Nanobody design against the GatD subunit of lipid II isoglutaminyl synthase

The target was GatD from Actinomycetota, the glutamine-hydrolyzing subunit of an enzyme that amidates the cell wall precursor lipid II.

Target sequence: MTVTFLHLFPQQLGLNGETGNLDCLVKRLQWSGIEARVVVFDGSSSIPENIDAVFIGSGTLAGALEALERLGDQQGRLRELASEGVPFFALGLGWEILGESIQLLDGKLITGSGIFPSRSVRTKERASAECFGFDDFDNLTTGYANHSAEIELFEGVHPLIQLKAGFGNSSMSFAGLRPSEGLIAGNLMASRLNGPLLPLNPHLADQFLDLVSKKSRFSYRQESKEAEKADSYATRARIELSQRLAR

The site comprised a strand and loop region around Phe134 to Leu140, a helical stretch from Pro202 to Asp210, and a loop from Tyr220 to Ser224 leading into a helix that runs past Ile239. The binder was a 124-residue nanobody, numbered sequentially along its chain rather than by an antibody scheme.

Starting sequence: QVQLVESVGGLVQPGDSLRLSCAASGPTYSIKTMAWFRQVPGKEREFVSHIGWEGNTRYADSVEGRFTISRDSAKRTVYLQMNTLAPEDTAAYYCAAIFLSYVPYGEPENYDSWGQGTLVTVSS

This is the structural model for those sequences.
Amino acid sequence: MTVTFLHLFPQQLGLNGETGNLDCLVKRLQWSGIEARVVVFDGSSSIPENIDAVFIGSGTLAGALEALERLGDQQGRLRELASEGVPFFALGLGWEILGESIQLLDGKLITGSGIFPSRSVRTKERASAECFGFDDFDNLTTGYANHSAEIELFEGVHPLIQLKAGFGNSSMSFAGLRPSEGLIAGNLMASRLNGPLLPLNPHLADQFLDLVSKKSRFSYRQESKEAEKADSYATRARIELSQRLAR
Amino acid sequence: QVQLVESVGGLVQPGDSLRLSCAASGPTYSIKTMAWFRQVPGKEREFVSHIGWEGNTRYADSVEGRFTISRDSAKRTVYLQMNTLAPEDTAAYYCAAIFLSYVPYGEPENYDSWGQGTLVTVSS
Repeated sequence: MTVTFLHLFPQQLGLNGETGNLDCLVKRLQWSGIEARVVVFDGSSSIPENIDAVFIGSGTLAGALEALERLGDQQGRLRELASEGVPFFALGLGWEILGESIQLLDGKLITGSGIFPSRSVRTKERASAECFGFDDFDNLTTGYANHSAEIELFEGVHPLIQLKAGFGNSSMSFAGLRPSEGLIAGNLMASRLNGPLLPLNPHLADQFLDLVSKKSRFSYRQESKEAEKADSYATRARIELSQRLAR
Repeated sequence: QVQLVESVGGLVQPGDSLRLSCAASGPTYSIKTMAWFRQVPGKEREFVSHIGWEGNTRYADSVEGRFTISRDSAKRTVYLQMNTLAPEDTAAYYCAAIFLSYVPYGEPENYDSWGQGTLVTVSS
């Protein structure tokens, strides 16, 4: 079994160490004895058949808007993949362009691909902070926020992380609720945390690969010595960050 | 394979304290969380508490404030300190471990390894 990742727009959306996130997914499959390959989509051809997972990273607003323009008529194919249950991992502005819309500072509304159940409003202020919180499985999750947008999840859509510190999807809180970060909906996962996110939080990588394994009908359990070593470094980093922030 | 062995439970009076331990052996580096469950005769197993590999802890509402889960420095033994015991706490107590970081810790079916259980009786 060879797992095929579709990597959307690595040139436009490859800043902030985003290749480290996809490399993490590929390596964790390889460490488990599963072959993986990456097919790049840059807008110059149609999306091929037999895609097992879709990955899109973050970048500048200009790069993200260029990527959305280049996606063109292939947006329908991406929506088709999502509706068929192909897992998507989307980061930062890659997440925002695959949402419903992005409202720019001048009020102009950019229509996104409509894959992720969220909408984005660009802001003048930049949210920049170390963050920690917990996912639904009570795993300590950490990273660094560095973005200039509020993201609203659609009614009933679940965030990926409940934050204890830092900036998440929105600066506004409803009824005193704790800030939240990212999105999980069916086989869709998204976040704006950097670090890079997945090497720092390998439990999120494994959660995503579990979704891929169920959709593409192969077994995935991460029990390798390579993962044990990498995960021990990540655990120390997460504990140190959270302890610093909790002081 | 990871094996879990609970300490001997006991018969106690209401208001007493009791400490349970669970020793893990084998490839314990596989463990992502350890938990205590309990089973009252005629009922399903009920989540009591868990401790994650990073040290975070959670408790069922029925025991929060009275029970404390902890772990030794070598991360091979997990303890359950049970204070202010009441007849309602009478149950077989089970130690359990999950090897996956992406499954709910409150669901017994997600646990990969279980101890044999130990009986705690709080007289009425």

All structures and effects on binding described here were computed predictions, not laboratory measurements. Each round mutated the baseline, meaning the best design so far, and was compared with it.

1. L100F/V103I, both in CDR3, scored far below the starting design. The binder's Leu100 had rested against the target's Arg221, while Val103 only grazed the target's Phe137. The mutant could not be placed on the target with confidence, so there were no new contacts to interpret. Both side chains grew and may have crowded the loop, but neither was tested alone. Both were discarded.

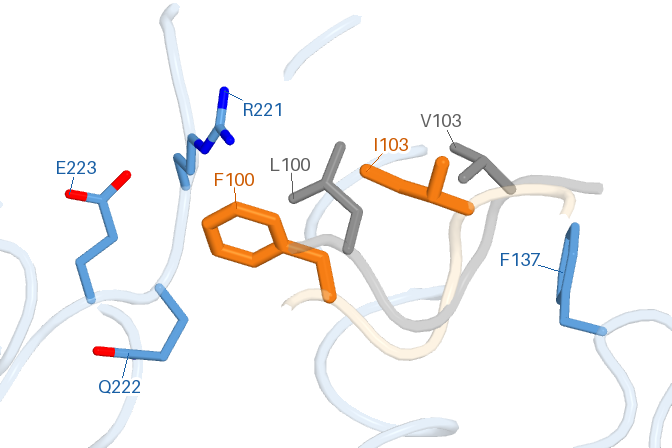
L100F/V103I near the target's Phe137, Arg221, Gln222 and Glu223, with old side chains gray, new ones orange and target residues blue. Dashes in these pictures mark polar contacts in a single prediction; the text counts only contacts that most of the models share.

2. With W53I/F99Y, the modelled interface improved. In CDR2, Trp53 had made no consistent contact, whereas the smaller, branched Ile53 lay against the target's Thr235. In CDR3, Tyr99 brushed the target's Arg221 just as Phe99 had. The new contact was a possible explanation, though the two mutations were not separated. Both entered the baseline.

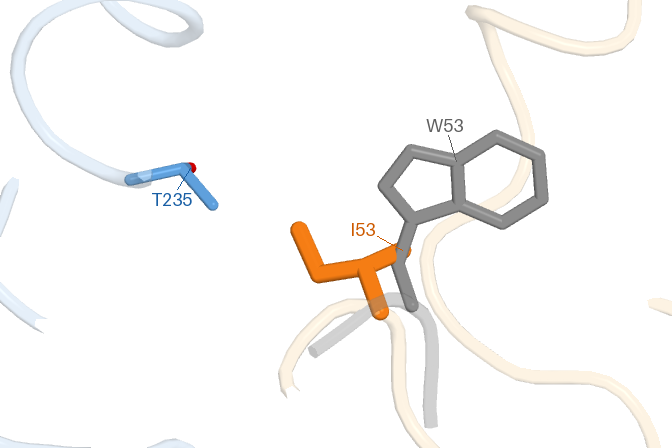
W53I beside the target's Thr235.

3. I98K/S101Y ranked better and became the baseline. CDR3 position 98 stayed clear of the target as either isoleucine or lysine. Tyr101 kept the serine's backbone hydrogen bond to the target's Asn139 and its contact with His203, and also leaned against Asn139. The ring plausibly filled space that serine left open, although an indirect contribution from Lys98 could not be excluded.

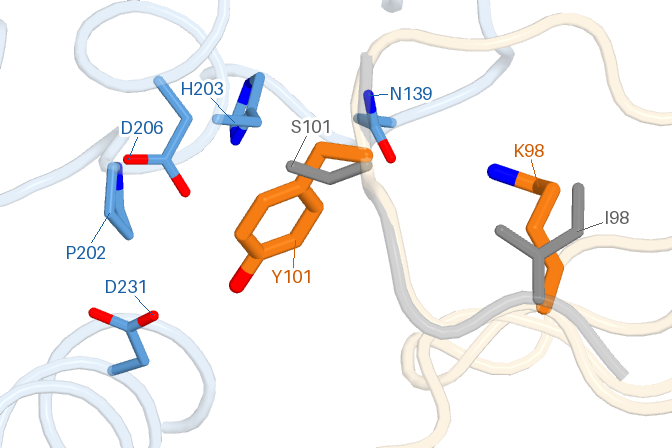
S101Y and I98K, with the target's Asn139, Pro202, His203, Asp206 and Asp231.

4. R58I, in CDR2, was expected to be a weaker binder than the baseline. Arg58 had both lain against the target's Asp138 and formed a salt bridge with it. Isoleucine preserved the contact but could not pair with the carboxylate, which suggested that the charge mattered beyond simple packing. Arg58 stayed.

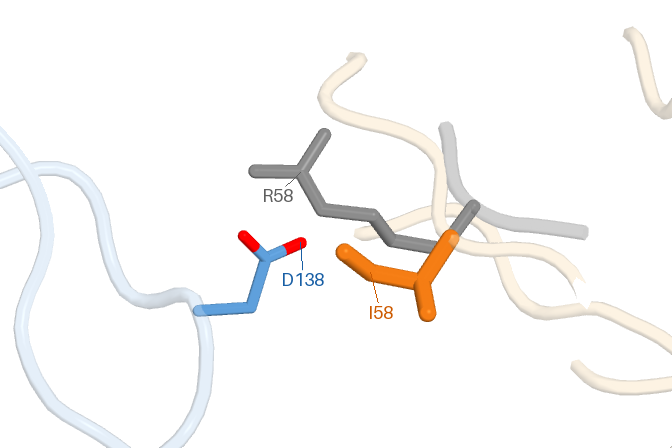
R58I next to the target's Asp138.

5. The modelled interface deteriorated with Y29F/Y101E. In CDR1, Phe29 met the target's Glu228 as tyrosine had, and Glu101 retained the backbone hydrogen bond to Asn139 and the contacts with Asn139 and His203. The contacts therefore did not explain the decline. A carboxylate near the target's Asp206 and Asp231 may have been repelled, or the hydroxyl of Tyr29 may have been missed. Neither mutation was kept.

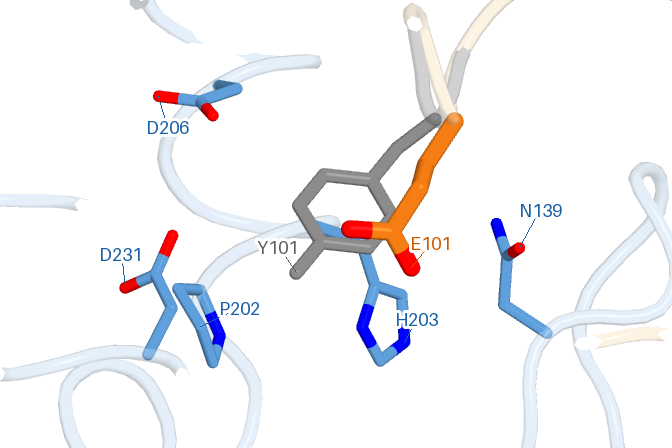
Y101E among the target's Asn139, Pro202, His203, Asp206 and Asp231.

6. Y29F/Y99R also scored below the baseline and was dropped. Phe29 again stayed against the target's Glu228, while position 99 traded a glancing contact with Arg221 for an equally faint one with Glu223, forming no salt bridge. Y29F was common to this round and the previous one, which cast suspicion on the loss of its hydroxyl, but it was never tested alone.

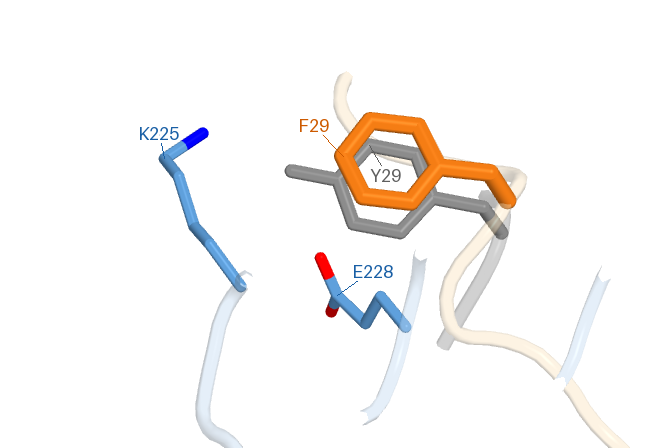
Y29F with the target's Lys225 and Glu228.

7. E54D, in CDR2, ranked better. Glu54 had touched the target's Leu140 and Ile239 and formed a salt bridge with Arg238. Asp54, one methylene shorter, gave up Arg238 and Ile239 but stayed against Leu140 and hydrogen bonded to its backbone. Meanwhile, the binder's Tyr29 gained contacts with the target's Glu223, Ser224 and Lys225. The shorter side chain apparently let the nanobody settle more closely, outweighing the lost salt bridge. Asp54 joined the baseline.

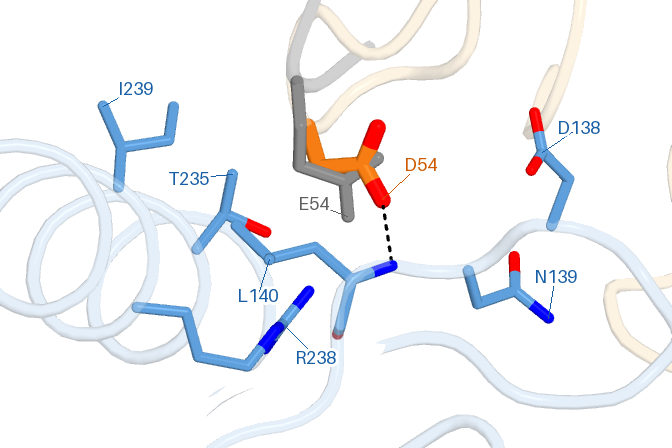
E54D with the target's Asp138, Asn139, Leu140, Thr235, Arg238 and Ile239.

8. D54A/Y102F gave a design predicted to bind more weakly. Ala54 touched the target's Leu140 and Ile239 but lost the backbone hydrogen bond. In CDR3, Phe102 kept the tyrosine's contacts with the target's Phe137, Asp206, Gln207 and Asp210. The binder's Ile53 regained a lapsed contact with Thr235, while Tyr29 lost Glu223, Ser224 and Lys225. This reversal of the previous gains pointed toward position 54, without clearing Y102F. The baseline was unchanged.

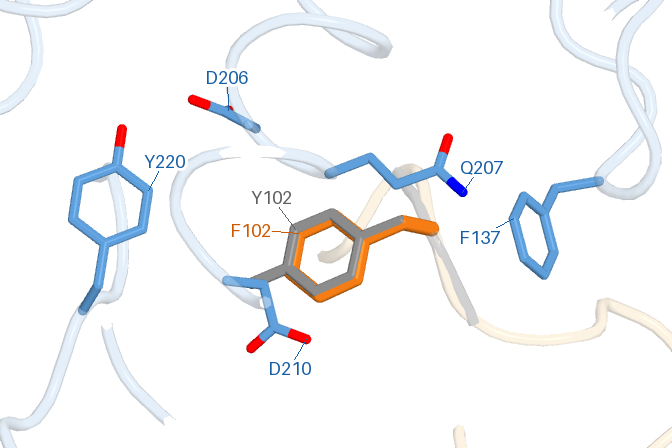
Y102F with the target's Phe137, Asp206, Gln207, Asp210 and Tyr220.

9. S30R, in CDR1, improved the modelled interface and was carried forward. Ser30 had scarcely reached the target's Glu223, whereas Arg30 lay against it and formed a salt bridge. A long, positively charged side chain seemed well matched to this acidic loop residue, and no second mutation complicated the comparison.

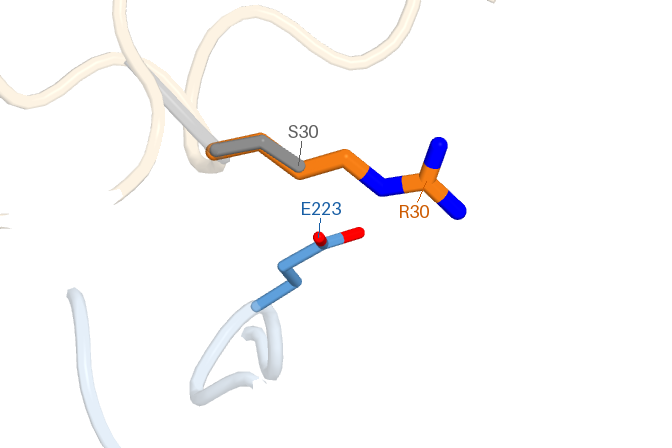
S30R beside the target's Glu223.

10. T33S/G55L scored above the baseline and replaced it. CDR1 position 33 made no lasting contact before or after. In CDR2, Gly55 had offered no side chain, but Leu55 reached the target's Ile239, while the binder's His50 lost its contact and hydrogen bond with Asp138. Hydrophobic packing between leucine and isoleucine was the likelier source of the gain, though Ser33 might have helped indirectly.

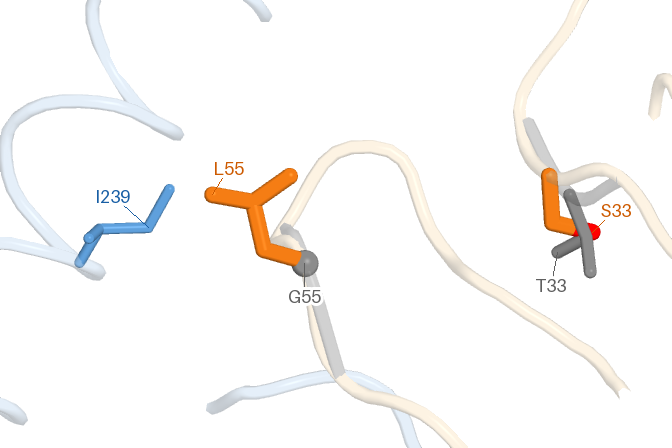
G55L and T33S, with the target's Ile239.

11. Y105V, in CDR3, left the ranking essentially unchanged. Tyr105 had rested on the target's Asp138, and the smaller valine only skimmed Phe137 and Asp138. The ring thus appeared to contribute little, but with no gain from replacing it, Tyr105 remained.

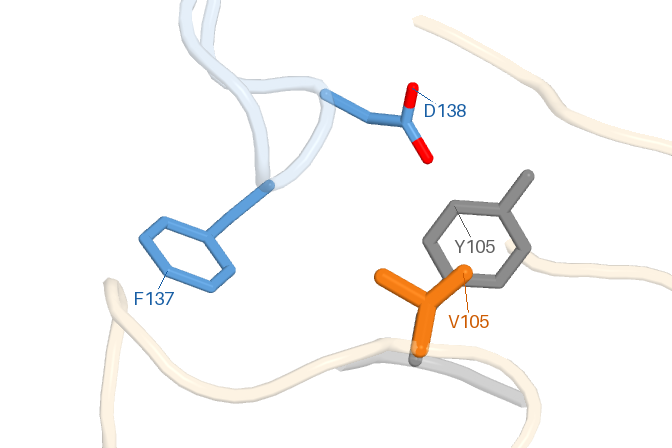
Y105V near the target's Phe137 and Asp138.

12. P104Y, also in CDR3, scored about level with the baseline. Pro104 had sat against the target's Phe137, whereas tyrosine made only marginal contact despite its size. The position seemed tolerant, with no sign of useful stacking between the aromatic rings. Proline was retained.

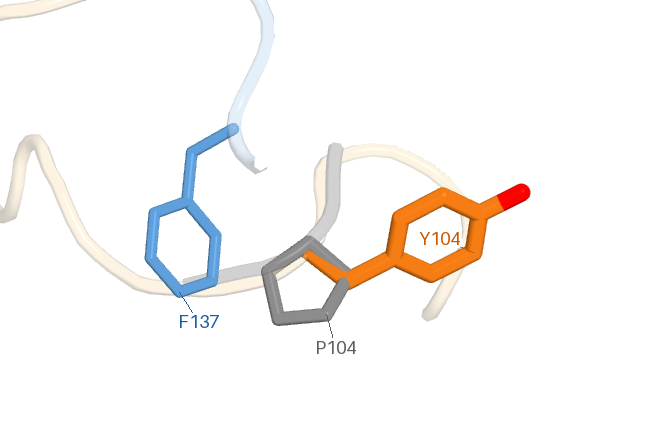
P104Y beside the target's Phe137.

13. With Y29N/L100N, the modelled interface deteriorated sharply. Tyr29 had spanned the target's Glu223, Ser224, Lys225 and Glu228; Asn29 kept Glu228 and made a hydrogen bond to the Glu223 backbone. Asn100 lost the leucine's contact with Arg221. The binder's Tyr99 also lost Glu223, and Tyr101 lost its contact with Asp206 and hydrogen bond to Asp231, all of which the baseline had acquired by then. Small polar side chains apparently could not replace the lost packing, though each one's share was unknown. Both were rejected.

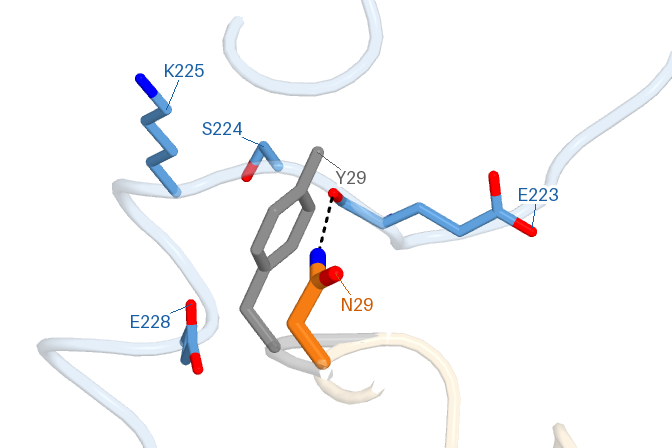
Y29N with the target's Glu223, Ser224, Lys225 and Glu228.

14. R30S/D54E, which restored two starting residues, ranked far worse and was set aside. Ser30 still touched the target's Glu223 but had no salt bridge. Glu54 exchanged the Leu140 backbone hydrogen bond for contact with Ile239 and a salt bridge to Arg238. The binder's Ile53 returned to Thr235, and its framework Arg76 paired with Glu228. These additions did not compensate, in agreement with rounds 7 and 9, where Asp54 and Arg30 had each helped alone.

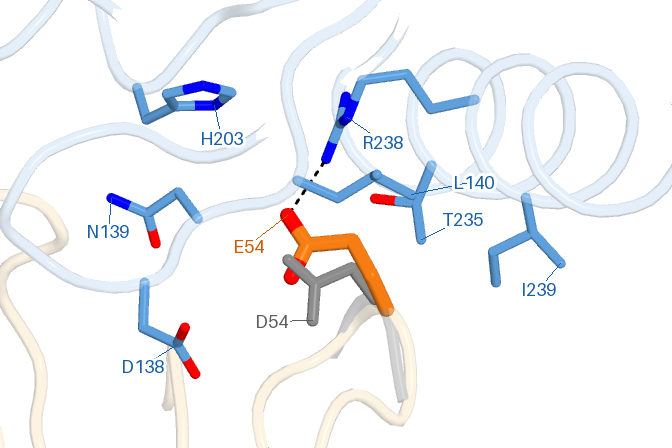
D54E with the target's Asp138, Asn139, Leu140, His203, Thr235, Arg238 and Ile239.

15. Y29L/Y99I was expected to be a much weaker binder. Leu29 held only the target's Glu228, and Ile99 merely brushed Arg221 and Glu223, where Tyr99 had lain firmly against Glu223. The binder's Lys32 lost a hydrogen bond to the Gln222 backbone, although Ile53 again reached Thr235. Aliphatic side chains seemed to cover this polar loop less well than the tyrosines, but the two effects were not separable. Both tyrosines stayed.

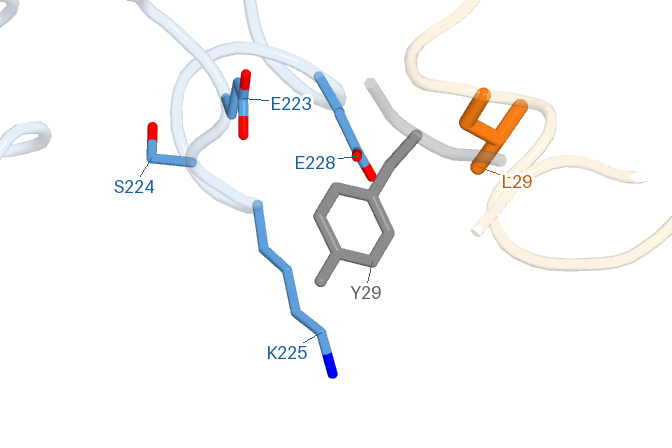
Y29L with the target's Glu223, Ser224, Lys225 and Glu228.

16. D112S, in CDR3, scored below the baseline. Asp112 had formed a salt bridge with the target's Arg221, and the neutral serine made no stable contact. Loss of the charge pair was the simplest explanation, and Asp112 was kept.

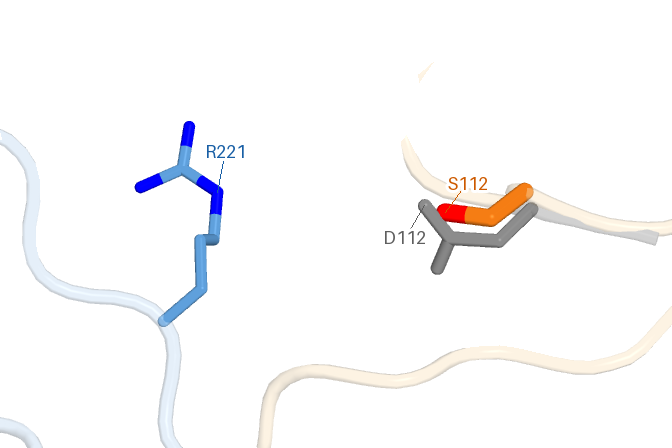
D112S near the target's Arg221.

The best design was the one from round 10, carrying S30R/T33S/W53I/E54D/G55L/I98K/F99Y/S101Y. It ranked far better than the start, and its interface was predicted with confidence.

Final sequence: QVQLVESVGGLVQPGDSLRLSCAASGPTYRIKSMAWFRQVPGKEREFVSHIGIDLNTRYADSVEGRFTISRDSAKRTVYLQMNTLAPEDTAAYYCAAKYLYYVPYGEPENYDSWGQGTLVTVSS

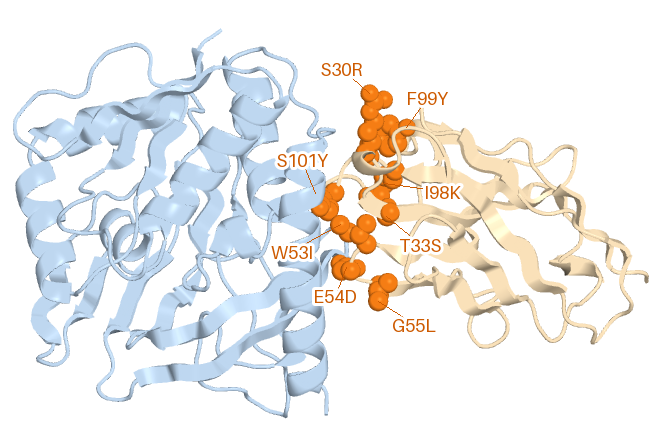
The final complex, with the target pale blue, the binder pale orange and side chains that differ from the start shown as orange spheres.

The predictions favored a binder that matched specific charges on the target: Arg30 with Glu223, Arg58 with Asp138 and Asp112 with Arg221. At binder position 54, they preferred a short aspartate bonded to the Leu140 backbone over a glutamate reaching Arg238. Each of these choices was supported by a single mutation. The binder's Asn56 and Lys32 added hydrogen bonds to Asp138 and Gln222, respectively, but were never varied.

Evidence from paired mutations was less direct. It favored tyrosines at binder position 29 along Glu223 to Glu228, at 99 against Glu223, at 101 among Asn139, His203, Asp206 and Asp231, and at 102 across Phe137, Asp206, Gln207 and Asp210. It also favored leucines at 55 against Ile239 and at 100 against Arg221. Positions 104 and 105 tolerated the replacements tried, while Ile53's contact with Thr235 appeared dispensable.

The predictions argued against removing the three favored salt bridges, replacing Tyr29 or Tyr99 with nonaromatic residues, placing an acid at 101, or enlarging positions 100 and 103 together.